The target is catabolite control protein A from Lactobacillales, a transcriptional regulator of carbon metabolism.

Target sequence: MDVEHQLPSVNIDYKQATIDAVTYLAKENERIAFVSGPLVDDINGKVRLVGYKEALKKAGISYSEGLVFESKYTYEDGYALAERLISSNATAAVVTGDELAAGVLNGLADKGVSVPEEFEIITSDDSQVSRFTRPNLTTIAQPLYDLGAISMRMLTKIMHKEELEEREVLLPHGLTERRSTRKRK

The starting design, a 65-residue minibinder: MTQRERNVEAAIKAVREGRGRALLDLVIKVFKNNPRLTPEQKDRVMDGALEVFLPVVEEIRRERQ

The two are predicted to dock like this:
């Protein structure tokens, strides 16, 4: 019996969040990398990749498989990717994990590439890691407080044996501008 | 009693026992597609959930008097 399939879900739209991040980068970059953890069995990672491709198309930028970098979600893998990112002539990346992005940041710095002046980074989790780095990381933002509140309202309706109008809810996401991207206009 | 009702009753029991961890675990299962939350992020989720849940707990207490 799969009890967890009976619970509601509350999320952001990960595809649209990635579209928004790539669209933001595309205003000042022509070669934008997608840096991800494993895509196998990661539905959100695949959905984010679809968003990346869609945003490139909307911006008139050709998609290249050589700009998709799959790795583990670790700082060490992010650090090691910096040389490959430089060799690809990418000038920006959307990165699907904050530890991974911190690794990329430090790897680029150790190779003499300045962020945000020579390479822009947008990360995805808005965890404490994104605030600890220098520069601090521009990030997709999830409304975690509201996600918790909405989740509890839905559980409360279940507790009172009420029907839910929607069992899958998408909340708006944001983009928190920090110093890993250049100011637009 | 359905499994849904058992899940809700477990959340009520956790609150009555002062065990926010069990409540957090149930709330987190609602985020089926976001398994990589840090402890700090989980606290932010719990803050939102508790703002909603505390009035509900008080309402349940009144109904059982």
């Amino acid at each position: 019996m799969d009890v967890e399939h009976q619970l509601p879900s509350v999320n952001i739209d990960y595809k649209q969040a990635t579209i928004d991040a790539v669209t933001y980068l595309a205003k000042e970059n022509e070669r934008i990398a997608f840096v991800s953890g494993p895509l196998v069995d990661d539905i959100n990672g695949k959905v984010r990749l679809v968003g990346y491709k869609e945003a490139l198309k909307k911006a008139g930028i050709s998609y290249s498989e050589g700009l998709v970098f799959e790795s583990k979600y670790t700082y060490e893998d992010g650090y090691a990717l910096a040389e490959r990112l430089i060799s690809s002539n990418a000038t920006a990346a959307v990165v699907t994990g904050d530890e991974l992005a911190a690794g990329v940041l430090n790897g680029l710095a150790d190779k003499g590439v300045s962020v945000p002046e020579e390479f822009e980074i947008i990360t995805s989790d808005d965890s404490q890691v994104s605030r600890f780095t220098r520069p601090n990381l521009t990030t997709i933002a999830q409304p975690l407080y509201d996600l918790g509140a909405i989740s509890m309202r839905m559980l409360t309706k279940i507790m009172h044996k009420e029907e839910l109008e929607e069992r899958e809810v998408l909340l708006p996401h944001g983009l928190t501008e920090r110093r890993s991207t250049r100011k637009r206009k | 009693m359905t499994q849904r009702e058992r899940n809700v009753e477990a959340a009520i029991k956790a609150v009555r026992e002062g065990r926010g961890r069990a409540l957090l675990d149930l709330v987190i299962k609602v985020f089926k597609n976001n398994p990589r939350l840090t402890p700090e992020q989980k606290d932010r989720v719990m803050d939102g959930a508790l703002e909603v849940f505390l009035p509900v707990v008080e309402e349940i207490r009144r109904e059982r008097q």

The site spans a largely nonpolar face of the target helix running from Leu144 to His160 and a more polar region around Tyr73 and Asp125. Structures and outcomes are computed, not measured: each change in binding reflects how a model rates the interface it predicts. Each mutant is compared with its parent, the best design so far.

## Mutant 1

With glutamate in place of Gln3 and aspartate in place of Arg36, predicted binding worsens. Gln3 has no stable contact, whereas Arg36 forms a salt bridge with target Asp125. Aspartate would plausibly repel that partner, but the mutant cannot be placed reliably on the target.

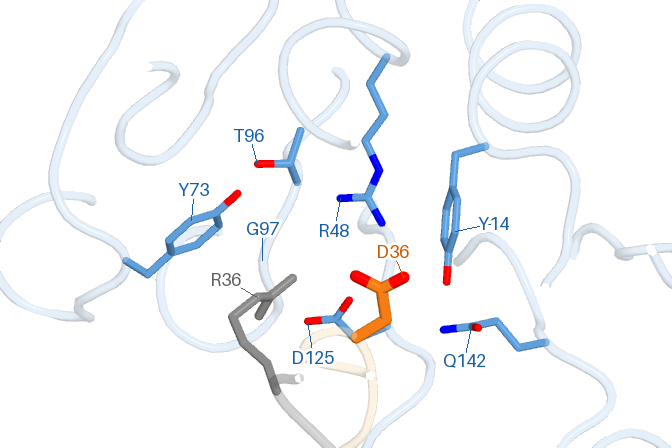
Aspartate (orange) in place of Arg36 (gray), overlaid on the parent's pose, with target residues including Arg48, Tyr73 and Asp125 in blue. In every panel, a dashed line is a polar contact in that particular model; the text follows the consensus of the predictions, so the two can differ.

## Mutant 2

For lysine in place of Arg4 and phenylalanine in place of Val52, the model reports impaired binding. Arg4 makes no lasting contact, while Val52 nestles against target Ala149, Met152 and Arg153. An aromatic ring may be too bulky there, although the mutant's binding geometry is uncertain.

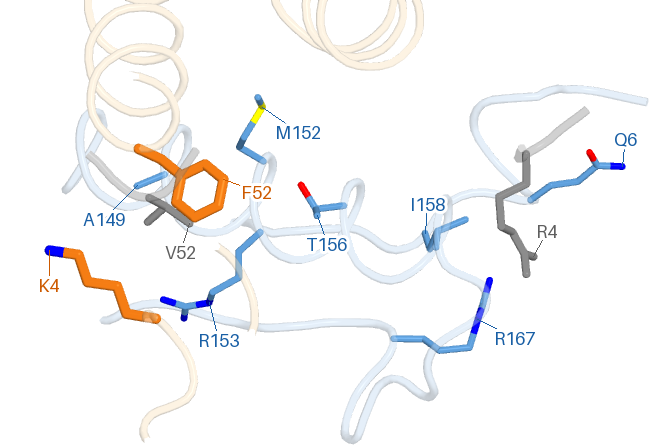
Phenylalanine in place of Val52 and lysine in place of Arg4, with target Ala149, Met152 and Arg153.

## Mutant 3

Computed affinity with threonine in place of Asn34 and methionine in place of Asp47 turns out essentially unchanged, so the parent stays. Methionine keeps the contact with target Tyr145. Threonine drops a hydrogen bond to target Gln142, and binder Arg36 loses its bonds to target Thr96 and Asp125, suggesting that these polar links add little overall.

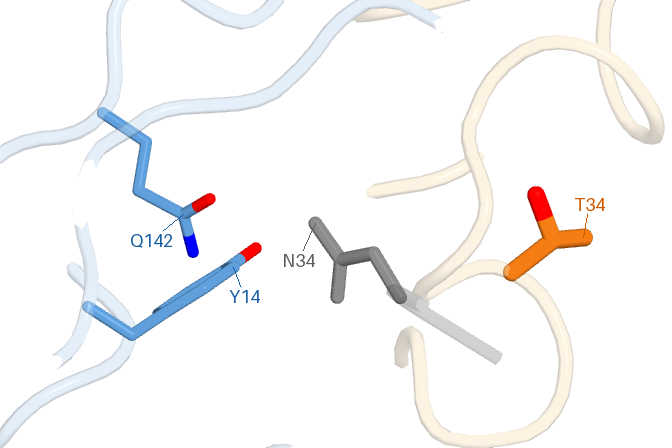
Threonine in place of Asn34, with target Tyr14 and Gln142.

## Mutant 4

Should valine be adopted in place of both Ile12 and Asp47, the target is expected to be held more weakly. Only Asp47 has a steady partner, target Tyr145, and no dependable complex emerges. Since methionine is tolerated at 47, lost charge is an unlikely cause; valine's poor fit to helices may matter at either position.

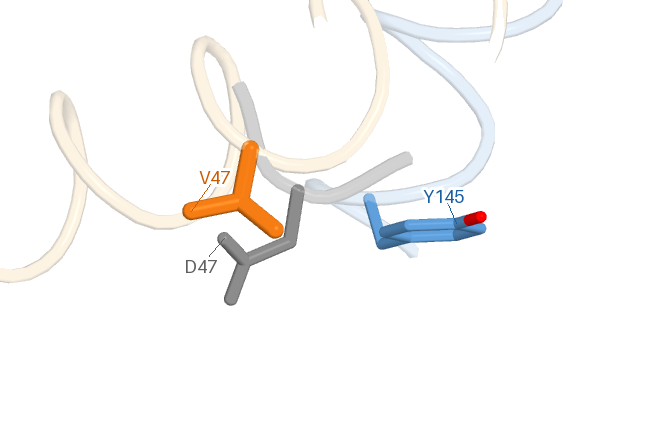
Valine in place of Asp47, with target Tyr145.

## Mutant 5

Aspartate in place of Asn33, with histidine in place of Arg36, is a large predicted gain for binding. Position 33 keeps its backbone hydrogen bond to target Asn44. His36 fits against target Tyr73, Thr96 and Gly97 and hydrogen-bonds to Asp125. Compact and mostly neutral, it probably avoids the repulsion between arginine and target Arg48, though neither edit is tested alone.

The binder also shifts, bringing its Pro35 onto target Tyr73 and its Thr38 onto target Glu99. Both edits carry forward.

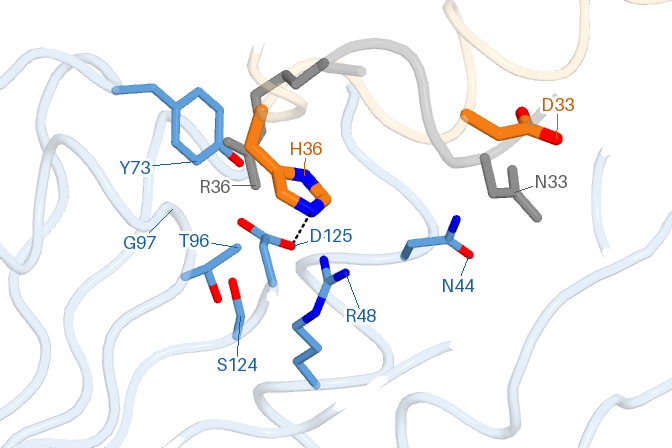
Histidine in place of Arg36 and aspartate in place of Asn33, with target Asn44, Arg48, Tyr73 and Asp125.

## Mutant 6

With leucine in place of Ala22 and glutamate in place of Val56, modelled binding holds about level. Where alanine only grazes target Met152 and Leu155, leucine lies against both, plus Thr156 and Met159. Glu56 keeps valine's contact with target Thr156, reaches Met159 and hydrogen-bonds to His160. The added contacts bring no evident benefit, and neither edit is kept.

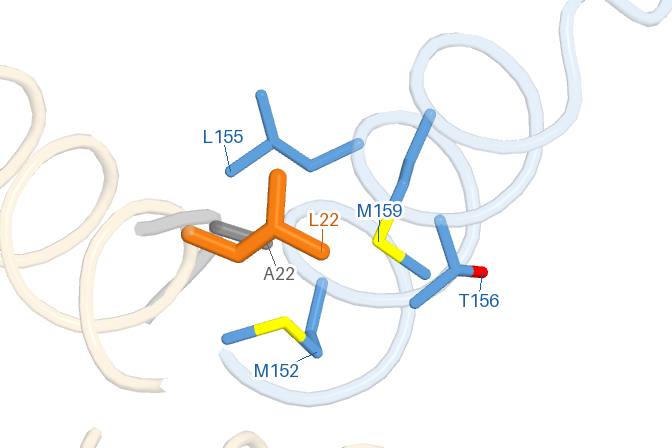
Leucine in place of Ala22, with target Met152, Leu155, Thr156 and Met159.

## Mutant 7

For leucine in place of both Ala22 and Met46, the model reports severely impaired binding. It finds no convincing placement. Leu22 is tolerated in mutant 6, so suspicion falls on position 46 or the combination. Met46 has no regular target partner, so the contacts leave this loss unexplained.

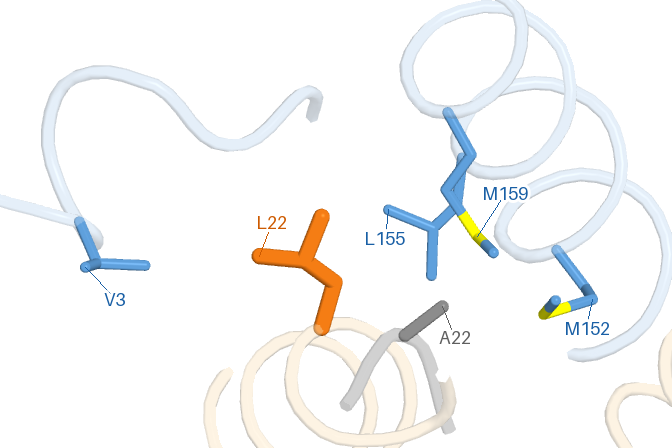
Leucine in place of Ala22, with target Val3, Met152, Leu155 and Met159.

## Mutant 8

Predicted affinity with glutamate in place of Asp25 and arginine in place of His36 turns out much lower. Position 25 lets go of target Leu7. Arginine retains target Tyr73 but loses Thr96, Gly97 and Asp125, and the binder moves, pulling its Leu26 and Val30 away from partners on the target helix. This fits a preference for histidine at 36, though Glu25 may share the blame.

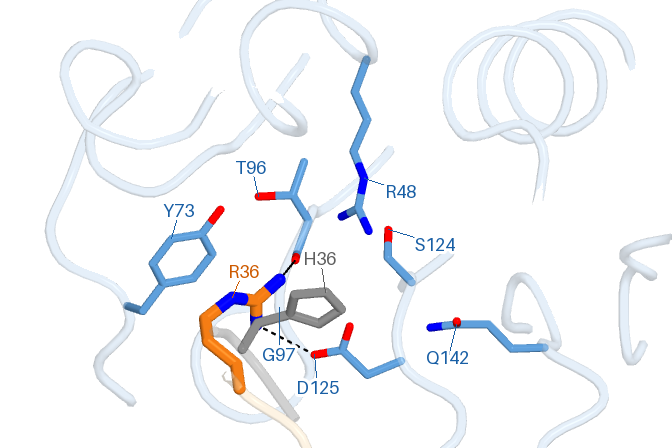
Arginine in place of His36, with target Arg48, Tyr73, Thr96 and Asp125.

## Mutant 9

Should asparagine be adopted in place of Asp25 and glutamate in place of Pro35, a far weaker hold is predicted. In the parent, these positions rest on target Leu7 and Tyr73 respectively; the mutant's arrangement is unresolved. Losing proline's rigidity could loosen the loop that presents binder His36.

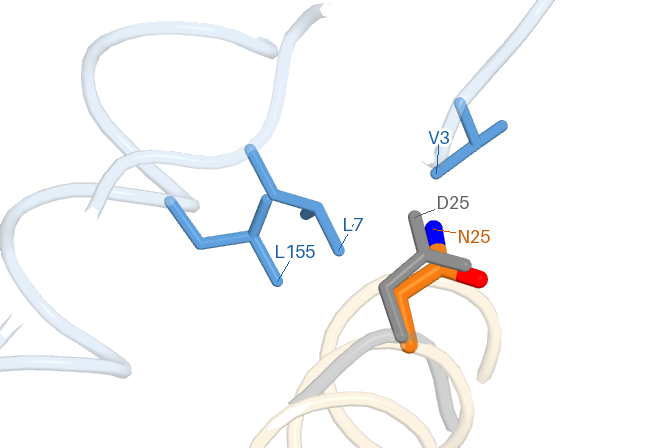
Asparagine in place of Asp25, with target Val3, Leu7 and Leu155.

## Mutant 10

Serine in place of Thr38, with histidine in place of Gln41, is a computed loss for binding. Lacking threonine's methyl group, serine only brushes target Glu99. His41 still meets target Asp125, Ser127 and Leu144 but lacks glutamine's hydrogen bond to the Asp125 backbone. Either change could account for the decline.

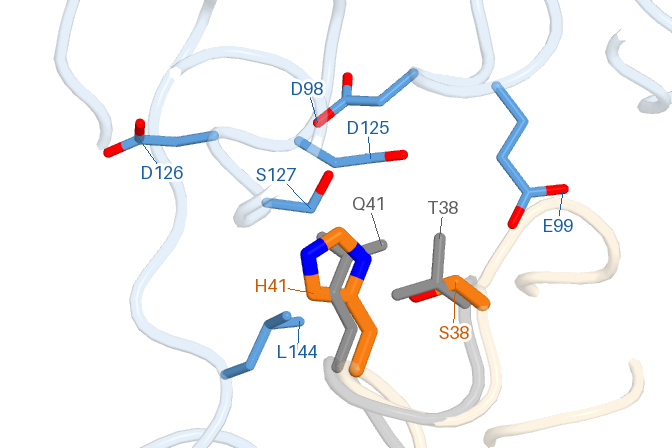
Histidine in place of Gln41 and serine in place of Thr38, with target Glu99, Asp125, Ser127 and Leu144.

## Mutant 11

With isoleucine in place of Val15 and arginine in place of Asn34, predicted binding improves. Position 15 stays out of steady contact. Arg34 preserves asparagine's hydrogen bond to target Tyr14, adds bonds to Asn11 and the Val10 backbone, and leans on Leu147. Its reach and multiple hydrogen-bond donors make it the likelier contributor. Both edits enter the parent.

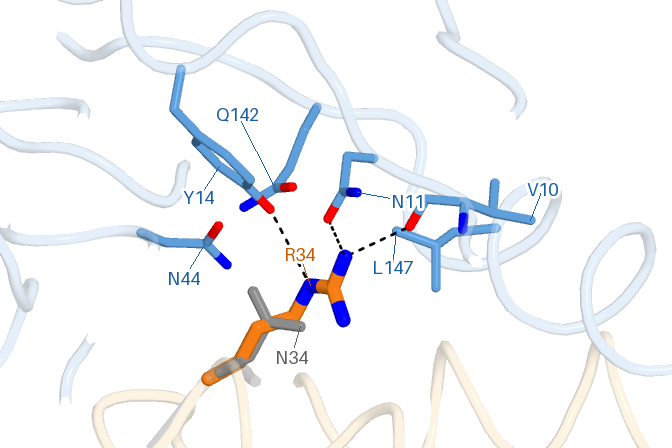
Arginine in place of Asn34, with target Val10, Asn11, Tyr14 and Leu147.

## Mutant 12

For histidine in place of Arg34 and serine in place of His36, the model reports greatly impaired binding. His34 keeps target Tyr14 and Leu147 but loses Val10 and Asn11. Ser36 touches only target Tyr73, giving up Thr96, Gly97 and Asp125. Both side chains seem too short for their predecessors' hydrogen-bond networks.

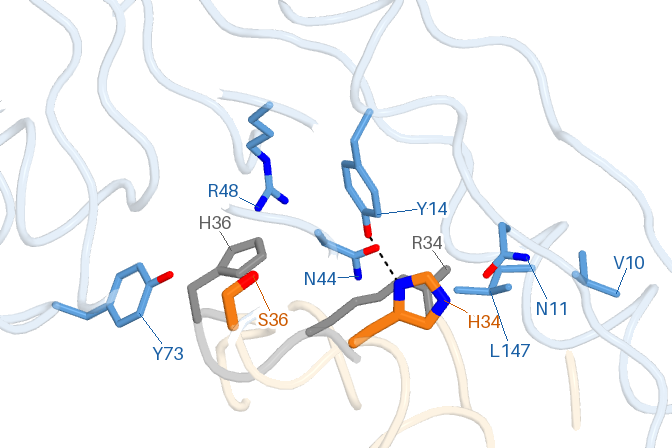
Histidine in place of Arg34 and serine in place of His36, with target Val10, Asn11, Tyr14 and Tyr73.

## Mutant 13

Modelled affinity with threonine in place of Glu40 and tryptophan in place of Gly48 turns out far lower. No trustworthy pose results. In the parent, Glu40 hydrogen-bonds to the backbone of target Gln128, and Gly48 skims target Tyr145, Gly148 and Ala149. Threonine may forfeit that bond, while tryptophan may wedge the closely spaced helices apart.

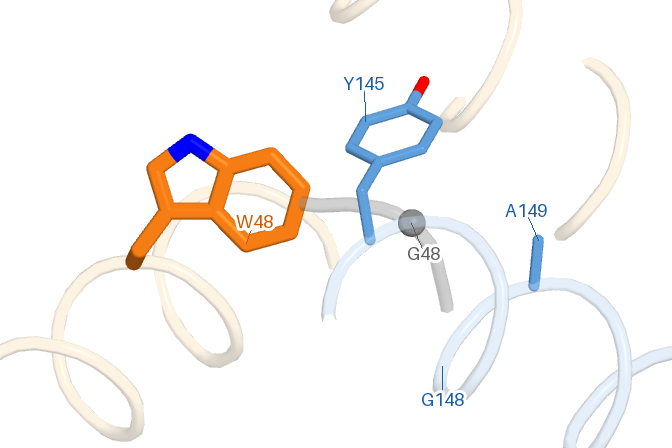
Tryptophan in place of Gly48, overlaid on the parent's pose, with target Tyr145, Gly148 and Ala149.

## Mutant 14

Should lysine be adopted in place of both Ala22 and Thr38, the expected grip is much weaker. The parent sets Ala22 against target Leu155 and Thr38 against target Glu99; the mutant has no clear docking. Lysine might seem suited to Glu99, but crowding there, or a charge beside nonpolar Leu155, could outweigh any attraction.

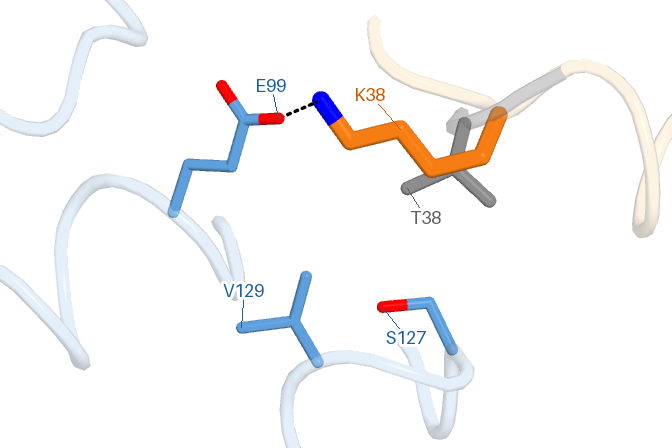
Lysine in place of Thr38, with target Glu99, Ser127 and Val129.

## Mutant 15

Leucine in place of Lys29, with methionine in place of Ile60, is a predicted gain for binding. Lys29 hardly reaches target Pro8 and Ser9, whereas leucine settles among Pro8, Ser151 and Leu155. Position 60 trades a glancing touch on target His160 for packing against Met159. Both edits plausibly cover more nonpolar surface, and both are kept.

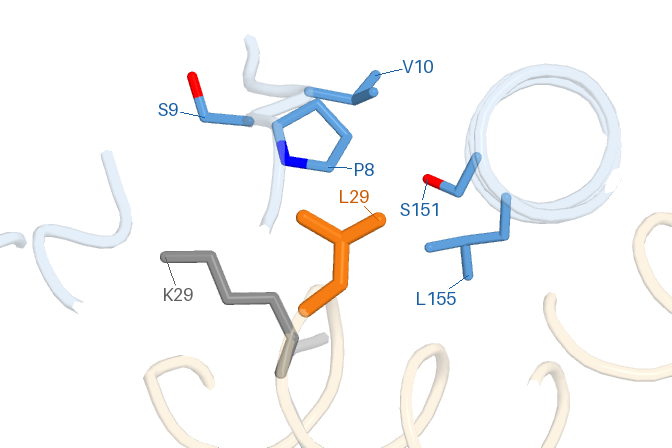
Leucine in place of Lys29, with target Pro8, Ser151 and Leu155.

## Mutant 16

With tyrosine in place of Ala22 and alanine in place of Val45, computed binding worsens sharply. Position 22 switches from target Met152 to Met159, and binder Ala49 also loses Met152. Ala45 still touches target Leu144, with less side chain to offer. Poorer packing along the target helix is a likely cause.

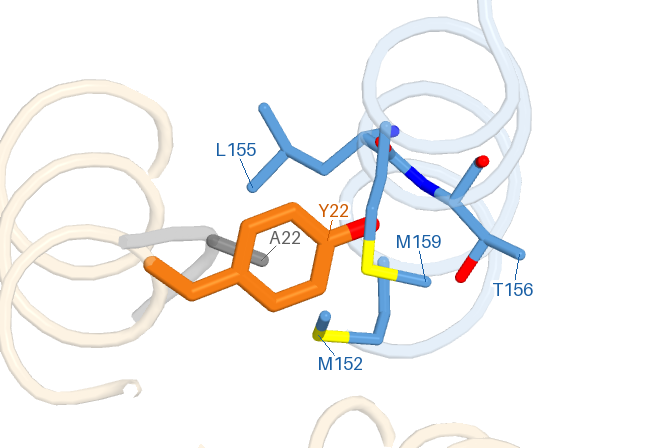
Tyrosine in place of Ala22, with target Met152, Leu155 and Met159.

## What the target wants

The best design is mutant 15, which carries the new residues Ile15, Leu29, Asp33, Arg34, His36 and Met60. Its interface is confidently modelled, and its predicted binding is far better than the starting design's.

Final sequence: MTQRERNVEAAIKAIREGRGRALLDLVILVFKDRPHLTPEQKDRVMDGALEVFLPVVEEMRRERQ

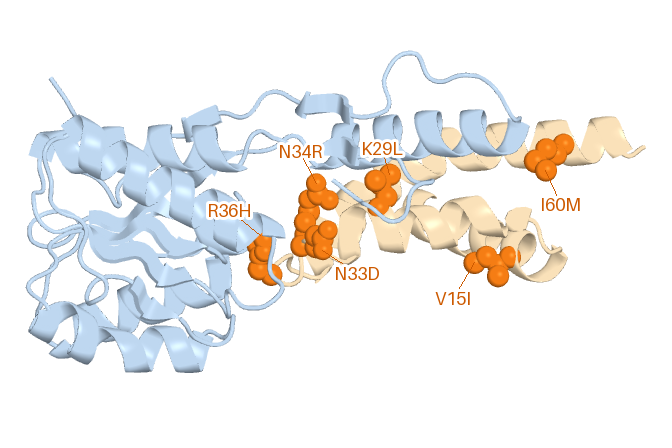
The final complex, with the target pale blue, the binder pale orange and side chains that differ from the start as orange spheres.

Because the edits come in pairs, preferences at single positions remain inferences. In the polar region, the predictions favor a binder loop with well-placed hydrogen bonds: a long donor at 34 for target Val10, Asn11 and Tyr14, and histidine at 36 for target Tyr73 and Asp125. Binder Pro35, Thr38, Glu40 and Gln41 appear worth preserving alongside them.

Along the target helix, they favor nonpolar side chains of moderate size: leucine at 29, valine at 45, methionine at 60, and binder Leu26, Ala49 and Val52 joining Phe53 around target Met152. They disfavor pairs of edits that add aromatic bulk at binder positions 22, 48 or 52, put lysine at 22 and 38, or place aspartate, serine or arginine at 36.